Substitutions in a nanobody against bacterial ribosomal protein bS20

The nanobody covers a helical surface of bS20, a protein of the bacterial small ribosomal subunit. The surface is rich in lysine, with threonines, a tyrosine and aliphatic side chains among the charges.

Target sequence: MANHKSALKRNRQNHKKNERNKGYRTLVKTLSKKVRTEAEAGNKEQAQKELKTAQKAIAKVGGKGILHARAASRKISSLTRLVNRTP

Starting nanobody (VHH) sequence: EVQLLESGGGEVQPGGSLRLSCAASGFTSDIPAMSWYRQAPGKQREWVSTIAEDGDADYAESVKGRFTISRDNAKNTLYLQMSSLRAEDTAVYYCATLDVYEIDEDTVEVNRYWGQGTLVTVKP

Structure prediction before any mutation:
Amino acid sequence: MANHKSALKRNRQNHKKNERNKGYRTLVKTLSKKVRTEAEAGNKEQAQKELKTAQKAIAKVGGKGILHARAASRKISSLTRLVNRTP
Amino acid sequence: EVQLLESGGGEVQPGGSLRLSCAASGFTSDIPAMSWYRQAPGKQREWVSTIAEDGDADYAESVKGRFTISRDNAKNTLYLQMSSLRAEDTAVYYCATLDVYEIDEDTVEVNRYWGQGTLVTVKP
Repeated sequence: MANHKSALKRNRQNHKKNERNKGYRTLVKTLSKKVRTEAEAGNKEQAQKELKTAQKAIAKVGGKGILHARAASRKISSLTRLVNRTP
Repeated sequence: EVQLLESGGGEVQPGGSLRLSCAASGFTSDIPAMSWYRQAPGKQREWVSTIAEDGDADYAESVKGRFTISRDNAKNTLYLQMSSLRAEDTAVYYCATLDVYEIDEDTVEVNRYWGQGTLVTVKP
């Protein structure tokens, strides 16, 4: 059982991590929106370019533990399906 | 080389307003996320606000309704309009960015950069 000092240390580390992660979550959101915007506009070639960048960055952010690996995979898969069905 | 240069800090009375600026240079593409953080004396740095490239913004609860983040993408400049300032807003305010840099066809880097800060003092 973790003592009070260990629980306090873990709580402070979680706060620092959460504040550090705010920008990364916004980065993922920005890259995802760029893909969606181009796909919804019917710009398949541009959407494919944005998807490639988003996939690499989302995977990197997931590897840092900022997104859960399953969430990163779901985001990438969702964007890929969207781009693939763009005429 | 990437540089972030904050300006606009100073002394104000409670209830006053200030506008902070952060000029970003050395970036090769649009910056996907730009943020303000602040650090009061003796305290840990805390997140204030983040704005996406498209202008979508998020705020810490303590500043909602009083601070407005904005950016000018043509100039790569970040702003923070602060109003209804309180003594607890006294801090060094830091500009921060996240950037995606493509190394090659398969690889990116995601880098965080910090400015040196600008001091805001709200008089008692």

All structures and binding effects here are computed, and none has been tested by experiment. Numbering runs sequentially along each chain, without an antibody scheme. Every substitution is made in the incumbent, the best nanobody design so far.

Asp99, in the binder's CDR3 loop, has no steady contact with the target. Is Asp99Thr something I'd regret ordering, binding-wise?

Result: No, it is predicted to improve binding, and this design becomes the incumbent. Thr99 makes no steady contact either, but binder Asp30 gains a salt bridge to target Lys34. The benefit may be indirect, perhaps through the shape of the loop.

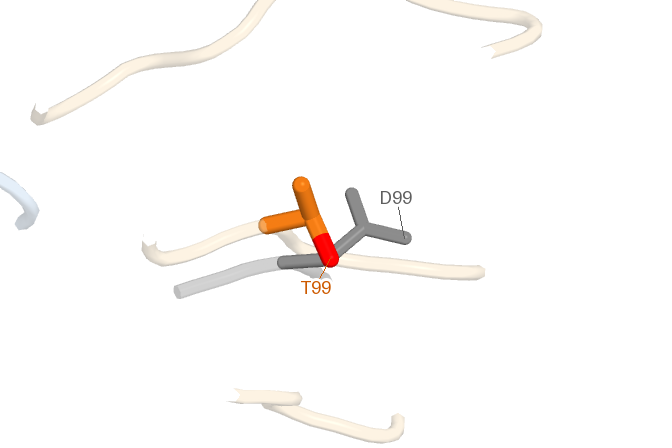
Asp99Thr, with the old side chain gray and the new one orange; target residues, blue in close-ups, are too distant to appear here. The close-ups each come from a single predicted structure, whose polar contacts are dashed; only those that persist from model to model count as bonds in the text.

Pro32, in CDR1, rests against target Leu27 and Thr30 and has a backbone hydrogen bond to the latter. Briefly: Pro32Phe and binding?

Result: The prediction is a severe impairment. The model finds no reliable placement for the binder. A phenyl ring is probably too large here, and the loop may also miss proline's rigidity.

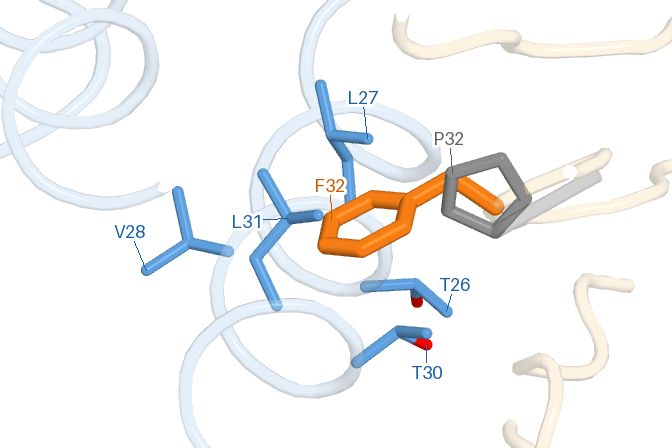
Pro32Phe laid onto the earlier design's pose, with target Thr26, Leu27, Thr30 and Leu31.

Asp30, in CDR1, forms the salt bridge to target Lys34. How would Asp30Pro change the binder's engagement with the target?

Result: Modeled engagement is about unchanged, and the incumbent keeps Asp30. Proline has no lasting contact with the target, which suggests that this salt bridge is dispensable.

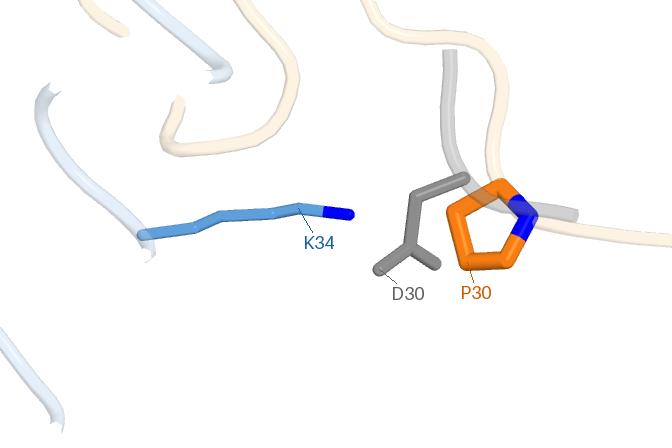
Asp30Pro beside target Lys34.

Val100, in CDR3, lies against target Leu27 and Ala57. Does the Val100Met design retain less affinity than the incumbent?

Result: Yes, it is predicted to retain less, so valine stays. The bound arrangement becomes uncertain. Methionine is also hydrophobic, but its longer, more flexible chain may fit less well than a compact branched one.

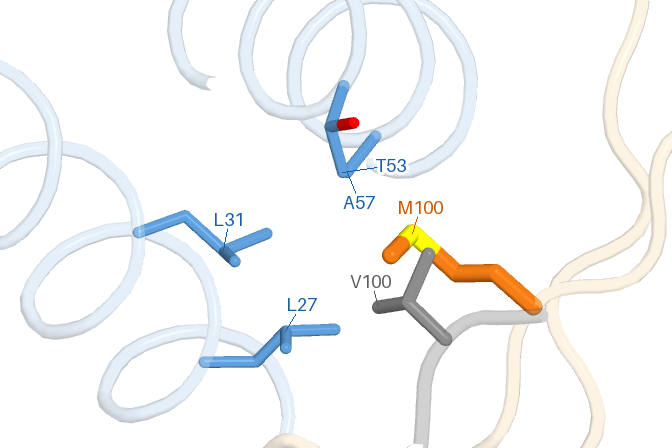
Val100Met among target Leu27, Leu31, Thr53 and Ala57.

Val108, in CDR3, contacts target Lys56 and Ala57 and makes a backbone hydrogen bond to target Lys60. Would one anticipate the Val108Trp design to bind less well than the incumbent?

Result: Yes, much weaker binding is predicted. No dependable complex emerges, plausibly because the bulky indole keeps this stretch of the loop from lying close to the helix.

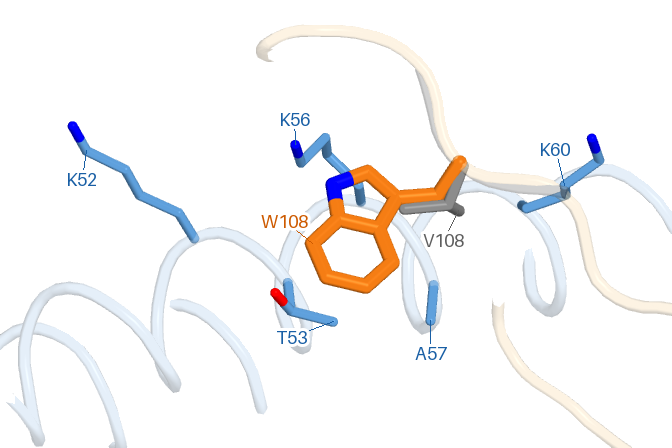
Val108Trp superimposed on the earlier design's pose, with target Thr53, Lys56, Ala57 and Lys60.

Ser35, in CDR1, only grazes target Gly23. In what direction, if any, would Ser35Thr move binding?

Result: Computed binding stays roughly put, and serine is retained. Threonine brushes the same glycine, so there seems to be room for an added methyl group. Binder Arg112 loses its hydrogen bond to the backbone of target Arg20 at no evident cost.

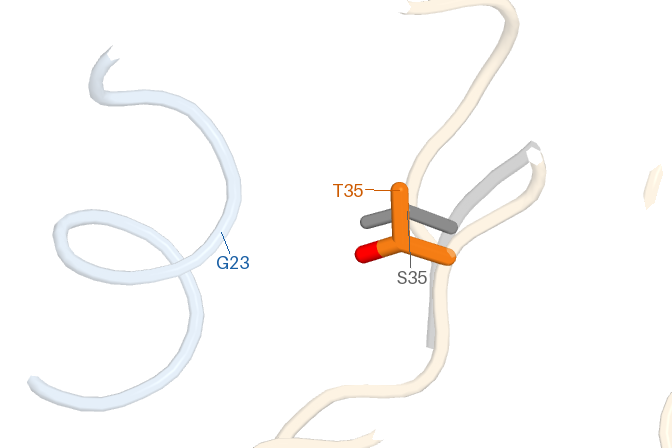
Ser35Thr near target Gly23.

Ala33, in CDR1, sits against target Thr26. Would I regret ordering Ala33His, as far as binding goes?

Result: Probably; predicted binding gets far worse. The model cannot settle on a bound position. An imidazole ring likely needs more space than the helix leaves for alanine's methyl group.

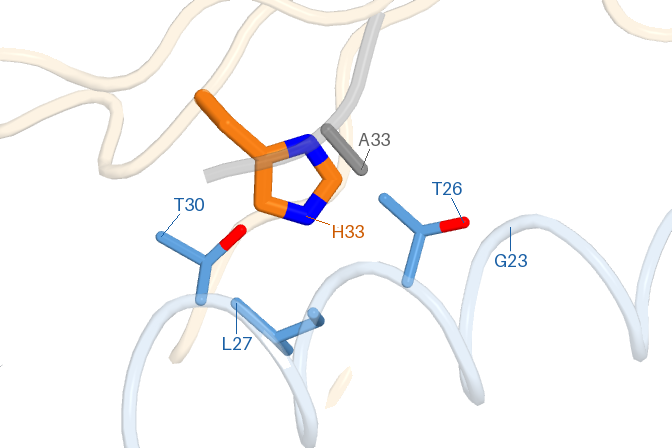
Ala33His with target Gly23, Thr26, Leu27 and Thr30.

Glu109, in CDR3, has only marginal contact with target Lys60. In brief, what does Glu109Ile do to binding?

Result: It greatly impairs modeled binding and leaves the binder's placement in doubt. So slight a contact does not explain the loss. Glutamate may help through longer-range attraction to the lysine-rich surface, or by supporting the loop's conformation.

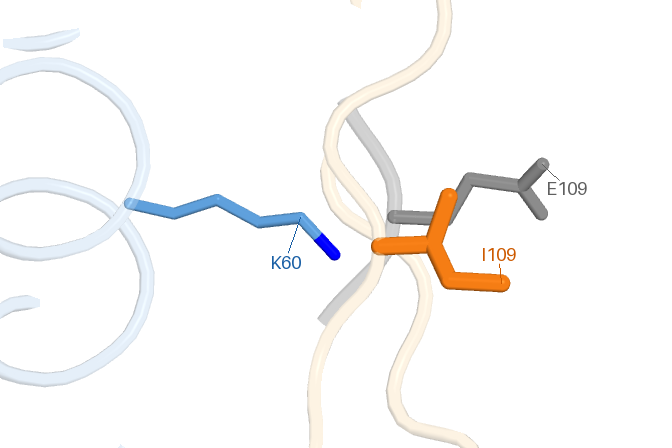
Glu109Ile next to target Lys60.

Leu98, in CDR3, packs against target Gly23 and Tyr24. How would Leu98Tyr alter engagement with the target?

Result: It greatly strengthens predicted engagement, and this design, which also carries Thr99, becomes the incumbent. Tyr98 keeps leucine's contacts and reaches target Leu27 as well. Elsewhere, binder Tyr37 gains a hydrogen bond to the backbone of target Arg20, binder Val110 meets target Val61, and binder Arg112 settles against target Tyr24. Glycine leaves a shallow spot on a helix, and the flat ring may cover it better than leucine does, helping neighboring residues seat themselves.

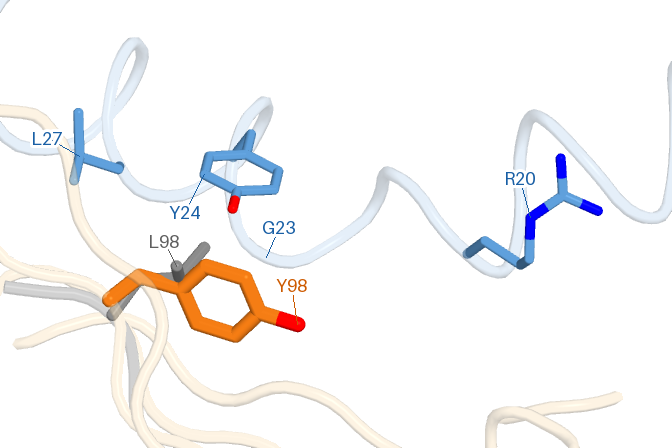
Leu98Tyr with target Arg20, Gly23, Tyr24 and Leu27.

Binder Asp30 still pairs with target Lys34. Does the Asp30Tyr design hold less affinity than the incumbent?

Result: Yes, far less, by the prediction. Tyr30 lies against target Leu31 and Lys34, while binder Tyr98 and Val110 both lose touch with target Leu27. Since proline gives up the salt bridge harmlessly, the likelier cause is that the ring shifts the binder away from more valuable hydrophobic contacts.

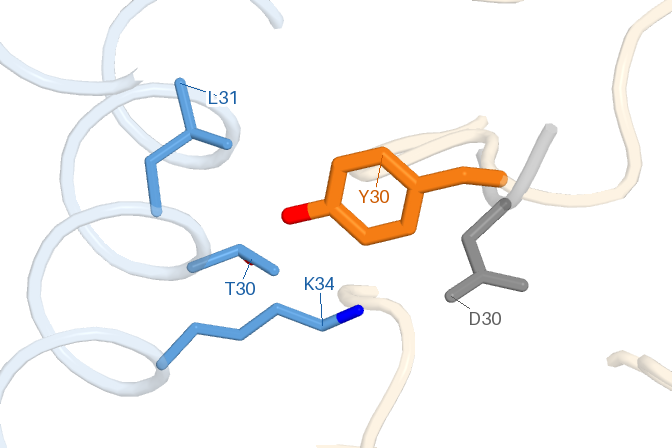
Asp30Tyr with target Thr30, Leu31 and Lys34.

Binder Asp56, in CDR2, lightly brushes target Lys29 and Lys33. Should one expect the Asp56Glu design to bind less well than the incumbent?

Result: No, comparable binding is expected, and aspartate stays. Glutamate just reaches target Lys33, and binder Val110 loses its contact with target Val61. With the charge preserved, side-chain length seems to matter little at this loosely engaged position.

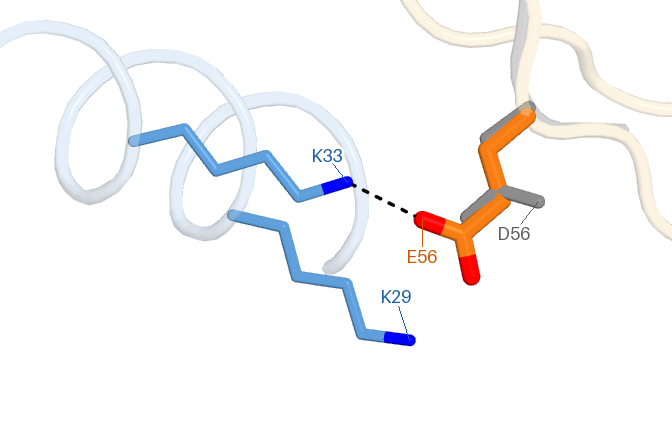
Asp56Glu near target Lys29 and Lys33.

Arg112, in CDR3, leans on target Tyr24. Which way, if any, would Arg112Ile move binding?

Result: Sharply downward, in the model. Isoleucine still contacts that tyrosine, but binder Val110 parts from target Leu27 and Val61. Arginine's length or charge may help hold the adjacent part of the loop in place.

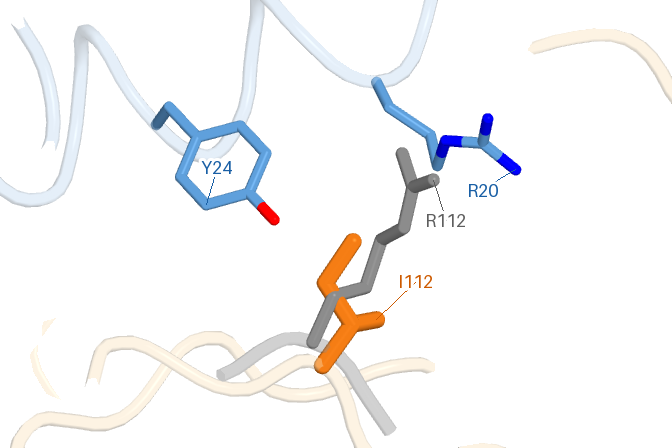
Arg112Ile with target Arg20 and Tyr24.

Glu105, in CDR3, makes a backbone hydrogen bond to target Lys56. Binding-wise, is Glu105Asp an order I'd regret?

Result: Not really; predicted binding is about the same, and the incumbent stands. The hydrogen bond persists, as is reasonable for a bond made by the backbone, and the negative charge is preserved. Binder Val100 trades target Leu27 and Ala57 for target Leu31 and Thr53, apparently an even exchange.

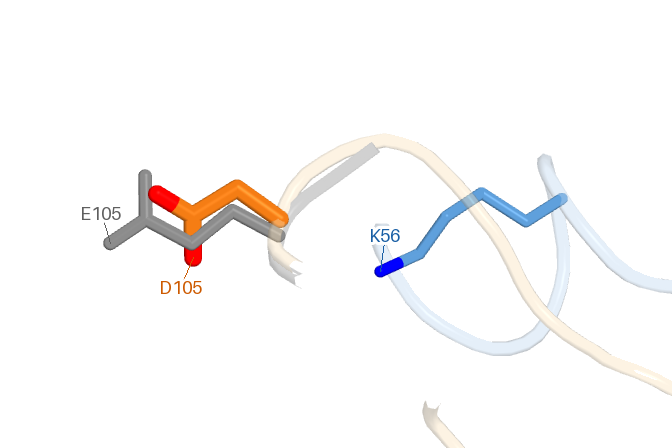
Glu105Asp beside target Lys56.

Binder Ser35 remains in glancing contact with target Gly23. Briefly: Ser35Tyr and binding?

Result: Computed binding is badly impaired, with no convincing bound arrangement. Given that threonine is tolerated, the space facing the helix probably admits a small side chain but not an aromatic ring.

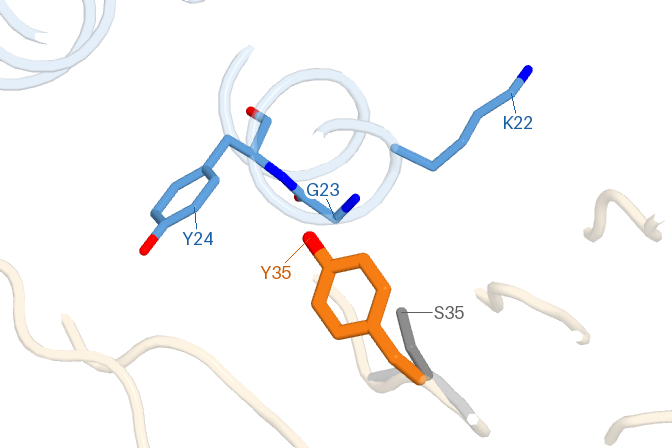
Ser35Tyr placed on the earlier design's pose, with target Lys22, Gly23 and Tyr24.

The incumbent's Arg112 rests on target Tyr24. How would Arg112His change the binder's engagement?

Result: It is predicted to weaken engagement greatly. Histidine keeps the packing and adds a hydrogen bond to that tyrosine, while binder Val110 loses target Val61. That contact also disappears harmlessly with Asp56Glu, so it is unlikely to be the whole cause. Both isoleucine and histidine lack arginine's reach and dependable positive charge, either of which may matter.

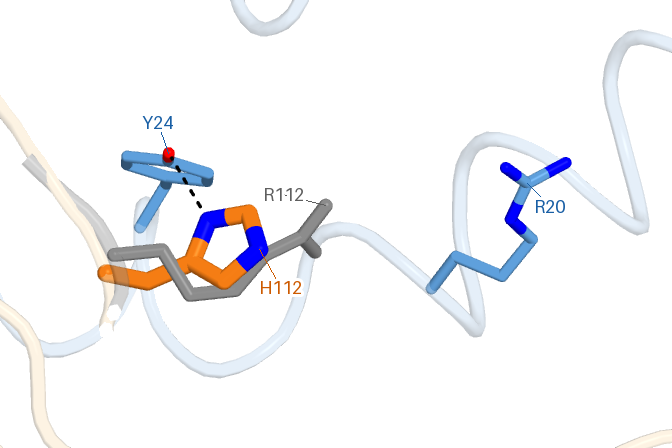
Arg112His with target Arg20 and Tyr24.

Val110, in CDR3, nestles among target Tyr24, Leu27, Ala57, Lys60 and Val61. Does the Val110Glu design retain less affinity than the incumbent?

Result: Yes, its expected affinity is far lower, and the model yields no trustworthy complex. Burying a carboxylate in this largely nonpolar patch probably costs more than pairing with the nearby lysine could repay.

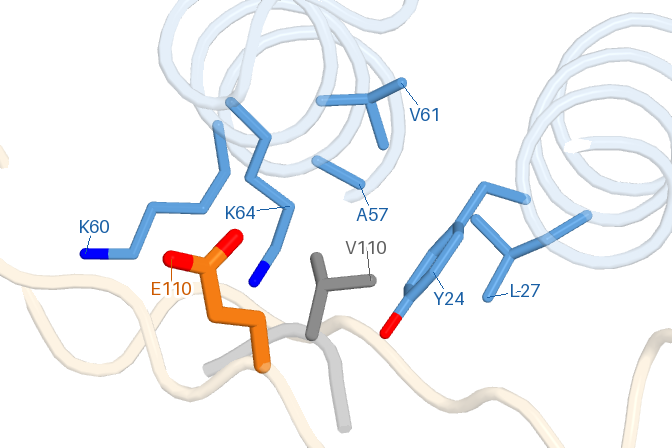
Val110Glu overlaid on the earlier design's pose, with target Tyr24, Leu27, Ala57, Lys60 and Val61.

The best design overall carries Asp99Thr and Leu98Tyr. It is predicted to bind far better than the starting nanobody, with moderate confidence in the modeled interface.

Final sequence: EVQLLESGGGEVQPGGSLRLSCAASGFTSDIPAMSWYRQAPGKQREWVSTIAEDGDADYAESVKGRFTISRDNAKNTLYLQMSSLRAEDTAVYYCATYTVYEIDEDTVEVNRYWGQGTLVTVKP

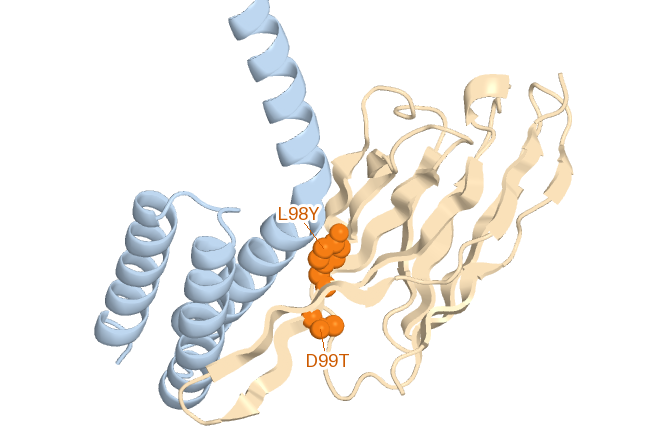
The final complex, with the target pale blue, the binder pale orange, and binder Tyr98 and Thr99 as orange spheres.

What does this target want from a binder? The predictions favor close packing by CDR3 over the target patch formed by Gly23, Tyr24, Leu27, Ala57 and Val61. In the binder, that means tyrosine at 98, compact valines at 100, 108 and 110, and arginine at 112. They also favor threonine over aspartate at 99 and glutamate over isoleucine at 109, although neither position has much direct contact. Where CDR1 faces the helix, small side chains are preferred: proline at 32, alanine at 33, and serine or threonine at 35.

Around this core, the binder's Glu53, Asp54, Asp58 and Glu102 pair with target lysines, though no substitution tests their contribution. Exchanging one acid for the other at binder positions 56 and 105 makes little predicted difference, as does proline at 30. The predictions argue against large rings at binder positions 30, 32, 33, 35 and 108, methionine at 100, a negative charge at 110, and shorter replacements for Arg112.